# Nanobody edits against a cytoplasmic protein from Thalassospira xianhensis

Target sequence: MQNIESPWTTASLKTAFEESSLIDSEEFKVEIVDGASPVLKVTANEFGDIELYVSVVEEQILTSVLLCKRSDIAEQAELEGMMLRNHKTILPLSAFGITTVAGEEWYEIFGAMSARSPISAFVTEVRTIANNAVEVVTELLADLMVQQAA

Starting nanobody, numbered sequentially along the chain: QVQLVESGGGLVQAGGSLRLSCAASESSFSEYIMGWFRQAPGPEREFVATILKSGGNTYYRNSVKGRFTISRDNAKNTVYLQMNNMKPEDTAVYYCAAIRLGGTGPLYATFYWGQGTQVTVSS

All structures, and all gains, losses and neutral effects described here, were computed rather than measured.

## The CDR2 loop

With L52K+K53R+S54K, the modelled complex seemed more tightly bound than the starting one. Binder Leu52 had rested only on target Phe47, whereas Lys52 also lay against Glu46 and Val134 and hydrogen-bonded to Asn131. Binder Arg53 kept the lysine's salt bridge to target Asp49 and its hydrogen bond to the Asn45 backbone, adding packing on Glu46 and Gly48 and a main-chain bond with Glu46. Binder Ser54 had hydrogen-bonded to target Glu46; Lys54 did so through its backbone, lay along that residue and reached the backbone of Ser25.

Nearby, binder Ile33 gained contact with target Phe47 and Val134, and binder Asn57 bonded to target Glu46, while binder Tyr59 lost Asn131 and Val134. Long, basic side chains plausibly suited these acidic loops, although the gain could not be assigned to any one edit. This candidate became the current lead.

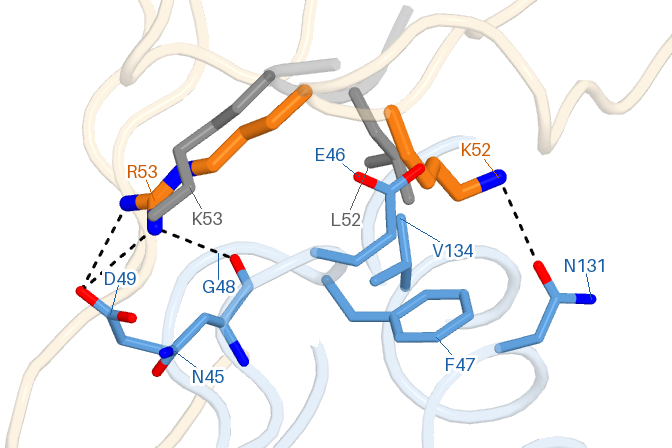
L52K and K53R are shown with target Asn45 to Asp49, Asn131 and Val134, with old side chains in gray, new ones in orange and target residues in blue. Each close-up shows one of several predicted models, with close polar atoms joined by dashes; the text counts only contacts that most of the models share.

For the G56R variant, the predicted affinity improved. Binder Gly56 had only grazed target Glu46. Arg56 extended to target Asp24, packing against it and forming a salt bridge, and hydrogen-bonded to the Ser25 backbone, while its own backbone bonded to Glu46. The pose also shifted: binder Lys54 came to lie on target Glu26, and CDR3 gained some contacts, while target Gly48 and Thr138 lost some. Reaching further into the acidic loop probably helped, though the shift may have contributed. The edit was carried forward.

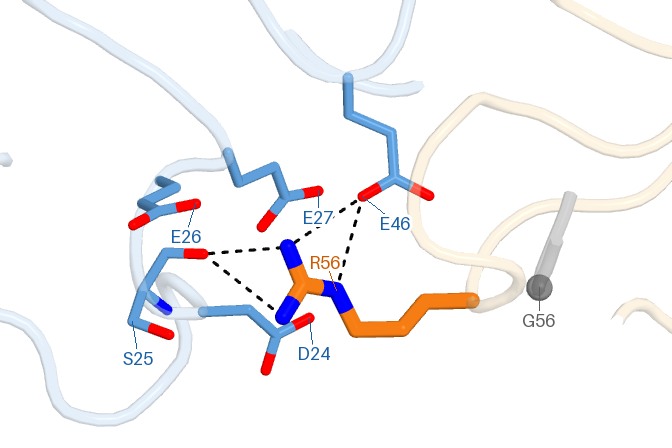
G56R is shown with target Asp24 to Glu27 and Glu46.

N57R was predicted to make a far worse binder than the current lead. Binder Asn57 had hydrogen-bonded to target Glu46 and rested on Phe47. Arg57 lay against both, but lost the hydrogen bond and brought its charge close to target Arg127. The packing of binder Lys54 on target Glu26 and the bond from binder Arg56 to target Ser25 also disappeared. Charge repulsion and a disturbed polar network were the likely costs, so Asn57 was retained.

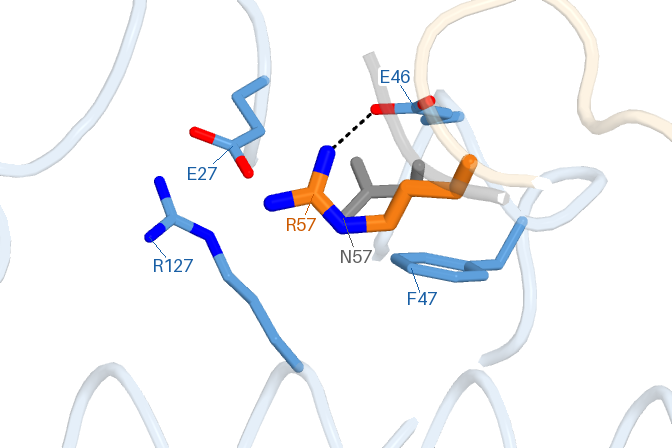
N57R is shown with target Glu27, Glu46, Phe47 and Arg127.

## CDR1 and CDR2

The E31K variant showed poorer predicted binding. Neither glutamate nor lysine at this CDR1 position made a persistent contact with the target. The only changes were in CDR3, where binder Pro106 met target Trp106 and binder Tyr108 met target Met145. The contacts did not explain the decline, and the edit was dropped.

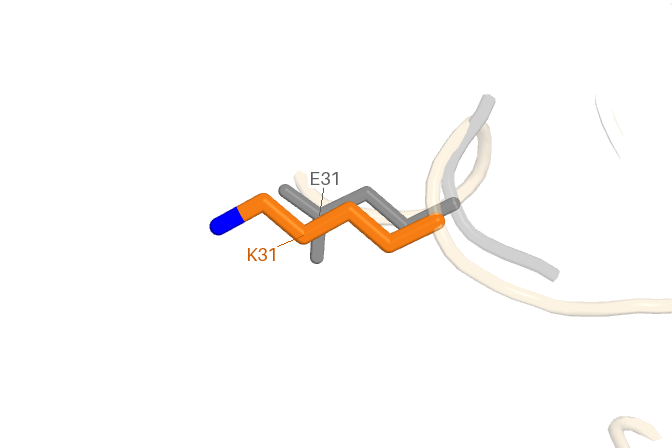
E31K is shown alone, with no target residue near enough to draw.

With R53K, which restored the starting residue, the modelled complex seemed more loosely bound. Binder Lys53 preserved the salt bridge to target Asp49 and the hydrogen bonds to the backbones of Asn45 and Glu46, but lacked the arginine's packing on Glu46 and Gly48. Since the charge was unchanged, the broad, flat guanidinium group probably offered a better fit to this loop. Arg53 stayed.

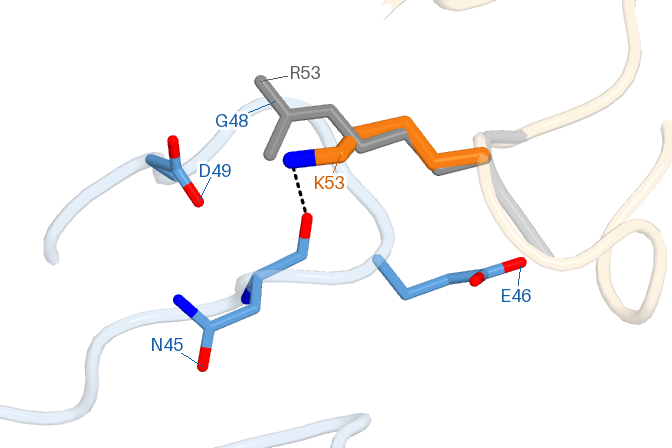
R53K is shown with target Asn45, Glu46, Gly48 and Asp49.

For the K54Y variant, the predicted affinity held about steady. In the current lead, binder Lys54 lay against target Glu26 and Glu46 and formed a salt bridge with Glu26. Tyr54 gave up Glu26 and rested on Asn45 and Glu46. Aromatic packing may have offset the loss of an ion pair, but with no clear gain, Lys54 was kept.

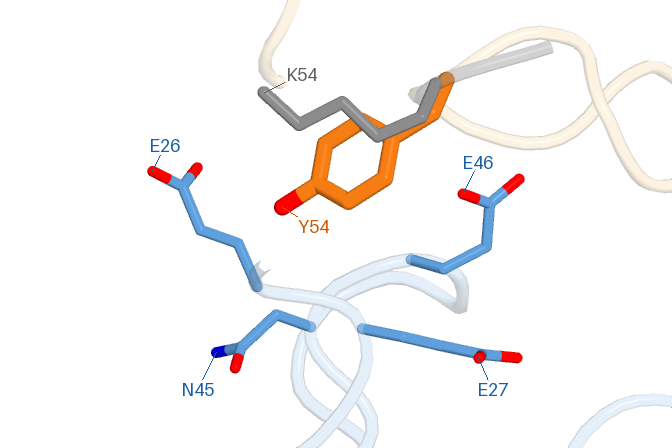
K54Y is shown with target Glu26, Glu27, Asn45 and Glu46.

K52N was expected to give a much weaker binder. In the current lead, binder Lys52 lay across target Glu46, Phe47 and Val134, hydrogen-bonded to Asn131 and formed a salt bridge with Glu135. The variant could not be placed reliably on the target, so its contacts were unknown. A short, neutral asparagine presumably could not span the loop and the helix as lysine had, and the edit was rejected.

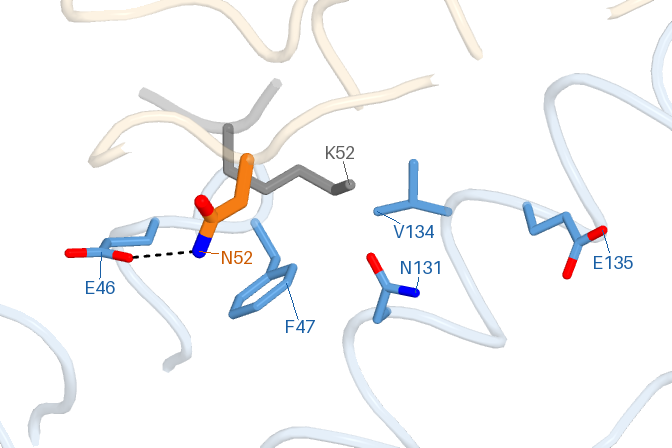
K52N is shown with target Glu46, Phe47, Asn131, Val134 and Glu135.

## Residue 33 and neighbouring loops

The I33G+L101I+L107Y variant showed far poorer predicted binding. In the current lead, binder Ile33 covered target Phe47 and Val134, and binder Leu101 rested on target Ile50. Binder Leu107 lay against target Ile50, Leu67 and Val137 and paired its backbone with Leu67. No dependable pose emerged for the variant. Removing one side chain, moving the branch point of another and enlarging a third could each have spoiled this hydrophobic fit, but their effects were not separable. None was carried forward.

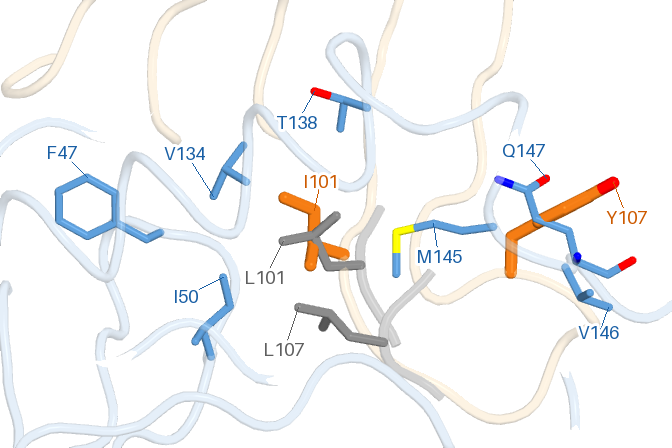
L107Y and L101I, with the variant laid onto the earlier design's pose, are shown with target residues including Phe47, Ile50, Val134, Thr138 and Met145.

With I33T+K54Y+G105T, the complex was predicted to be much more loosely bound. The edits placed a smaller, polar residue where binder Ile33 had met target Phe47 and Val134, removed the lysine that paired with target Glu26, and added a branched side chain where binder Gly105 had skimmed target Leu67 and Trp106. The variant's placement was too uncertain to yield contacts. Because K54Y alone had been roughly neutral, the other edits or the combination were the likelier cause. The current lead was unchanged.

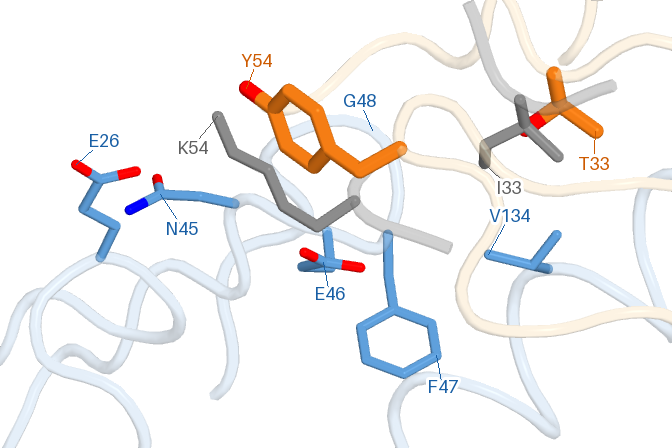
K54Y and I33T are shown with target Glu26, Asn45 to Gly48 and Val134.

For the I33V variant, the predicted affinity declined. Valine, one carbon shorter, made only glancing contact with target Phe47, Gly48 and Val134, where binder Ile33 had sat firmly on Phe47 and Val134. Binder Leu101 picked up Val134, apparently without making up the loss. The position seemed to need the full reach of isoleucine, which was retained.

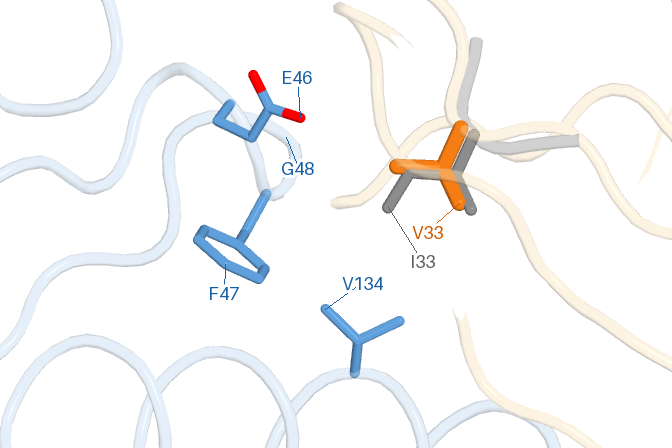
I33V is shown with target Glu46, Phe47, Gly48 and Val134.

## CDR3 and CDR2

P106V was predicted to make a better binder. In the current lead, binder Pro106 had rested only on target Cys68. Val106 settled among target Ile50, Leu67 and Val137 and formed main-chain hydrogen bonds with Leu66 and Leu67. Unlike proline, valine has a backbone NH to donate, and it favors an extended conformation, which probably helped CDR3 pair with the target strand. Binder Phe37, Phe47 and Thr50 also gained contact with target Thr138, while binder Phe111 left that residue and binder Leu107 left target Ile50. This candidate became the current lead.

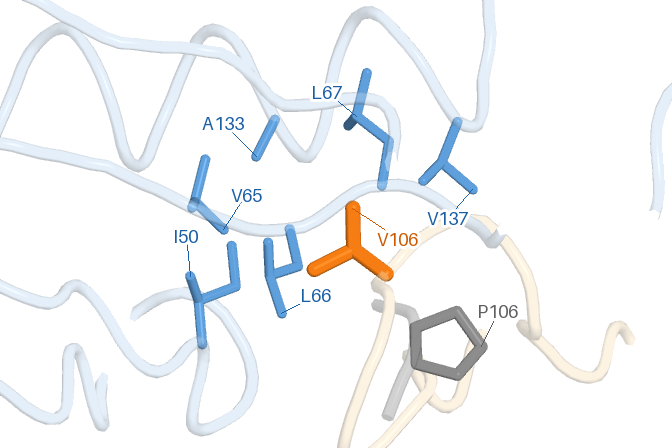
P106V, with the old binder laid onto the new pose, is shown with target Ile50, Val65 to Leu67, Ala133 and Val137.

The L101G variant showed much poorer predicted binding. Binder Leu101 had lain against target Ile50 and Val137, and glycine kept no lasting contact. CDR2 also changed: binder Lys54 gained a backbone bond to target Glu46 but lost its packing on Glu26, and binder Arg56 lost its packing on Asp24 and its bond to Ser25. Uncovering the hydrophobic patch, and perhaps loosening CDR3, were plausible causes. Leu101 stayed.

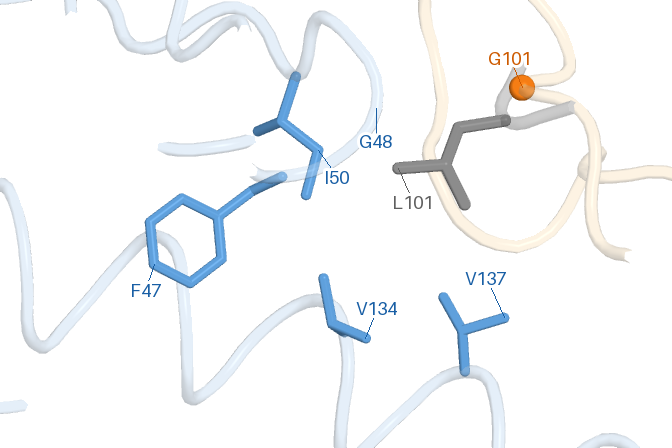
L101G is shown with target Phe47, Gly48, Ile50, Val134 and Val137.

With R53Y+R56G+G105L, the modelled complex seemed far more loosely bound, and its arrangement could not be trusted. The edits removed binder Arg53, which paired with target Asp49, and binder Arg56, which now paired with target Glu46 while still contacting Asp24 and Ser25. They also put bulk at binder Gly105, beside target Leu66, Leu67 and Trp106. The loss agreed with the earlier single edits favoring arginine at 53 and 56, but did not isolate a cause. The candidate was discarded.

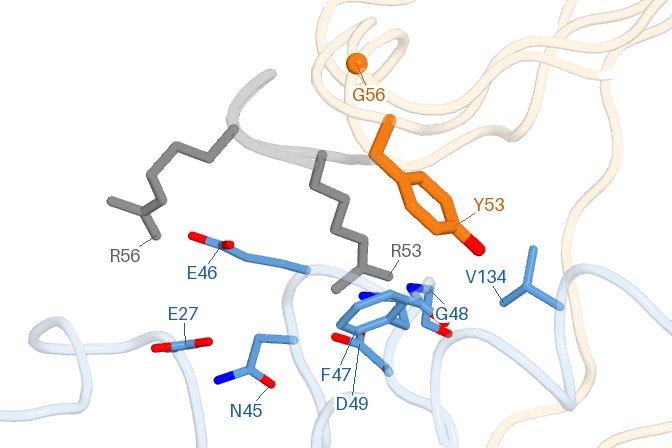
R53Y and R56G are shown with target Glu27, Asn45 to Asp49 and Val134.

For the K54Y variant, now made in the Val106 background, the predicted affinity was about the same as that of the current lead. Binder Tyr54 this time rested on both target Glu26 and Glu46, as the lysine had, but without the salt bridge. Packing thus seemed able to stand in for charge here. Lys54 was again kept.

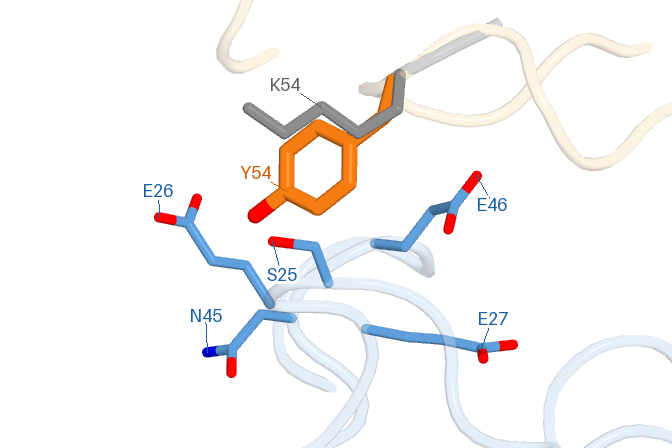
K54Y is shown with target Ser25 to Glu27, Asn45 and Glu46.

G105L alone was expected to give a weaker binder. Binder Gly105 had passed lightly over target Leu66, Leu67 and Trp106. Leu105 lay against Trp106, but binder Thr104 lost its own contact there, and binder Val106 lost its main-chain bond with target Leu66. Binder Arg56 also lost its packing on target Glu46. New contacts from binder Val106 to target Ala133 and binder Tyr108 to target Gln148 apparently did not compensate. Glycine probably allowed the close approach needed for backbone pairing, and it was retained.

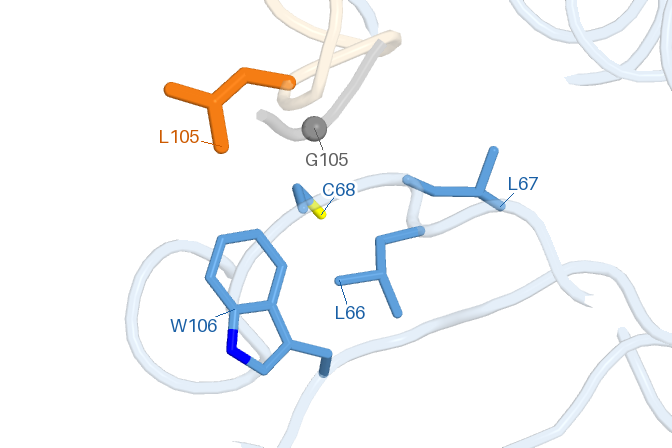
G105L is shown with target Leu66, Leu67, Cys68 and Trp106.

## The whole interface

The best design carried L52K+K53R+S54K+G56R+P106V. It was predicted to bind far better than the starting nanobody, with a confidently modelled interface.

Final sequence: QVQLVESGGGLVQAGGSLRLSCAASESSFSEYIMGWFRQAPGPEREFVATIKRKGRNTYYRNSVKGRFTISRDNAKNTVYLQMNNMKPEDTAVYYCAAIRLGGTGVLYATFYWGQGTQVTVSS

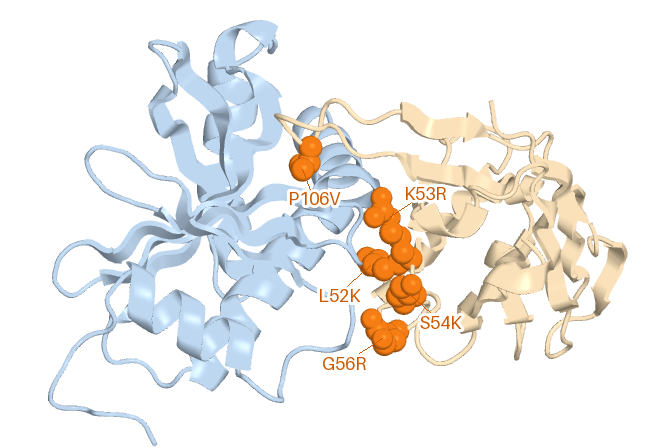
The whole final complex is shown with the target in pale blue, the binder in pale orange and the side chains that differ from the start as orange spheres.

Against the target's acidic loops, the predictions favored long, basic side chains in binder CDR2: Lys52 spanning target Phe47 and the helix at Asn131, Arg53 at target Asp49, and Arg56 at target Asp24 and Glu46. Binder position 54 accepted lysine or tyrosine, while position 57 favored the small hydrogen-bonding asparagine over arginine.

On the hydrophobic patch formed by target Phe47, Ile50, Leu67, Val134 and Val137, they favored well-fitted aliphatic residues at binder Ile33, Leu101 and Val106, with Gly105 leaving room for residues 106 and 107 to pair with the target strand. Binder Leu107 on target Leu67 and Val137, and binder Tyr108 bonded to target Asp72 and the Lys69 backbone, also carried the modelled interface, although neither was edited alone.

The predictions argued against shortening binder residues 33, 52, 53 or 101, and against bulk at 105 or proline at 106. They also disfavored indiscriminate positive charge, whether near target Arg127 or at binder position 31, where it found no partner.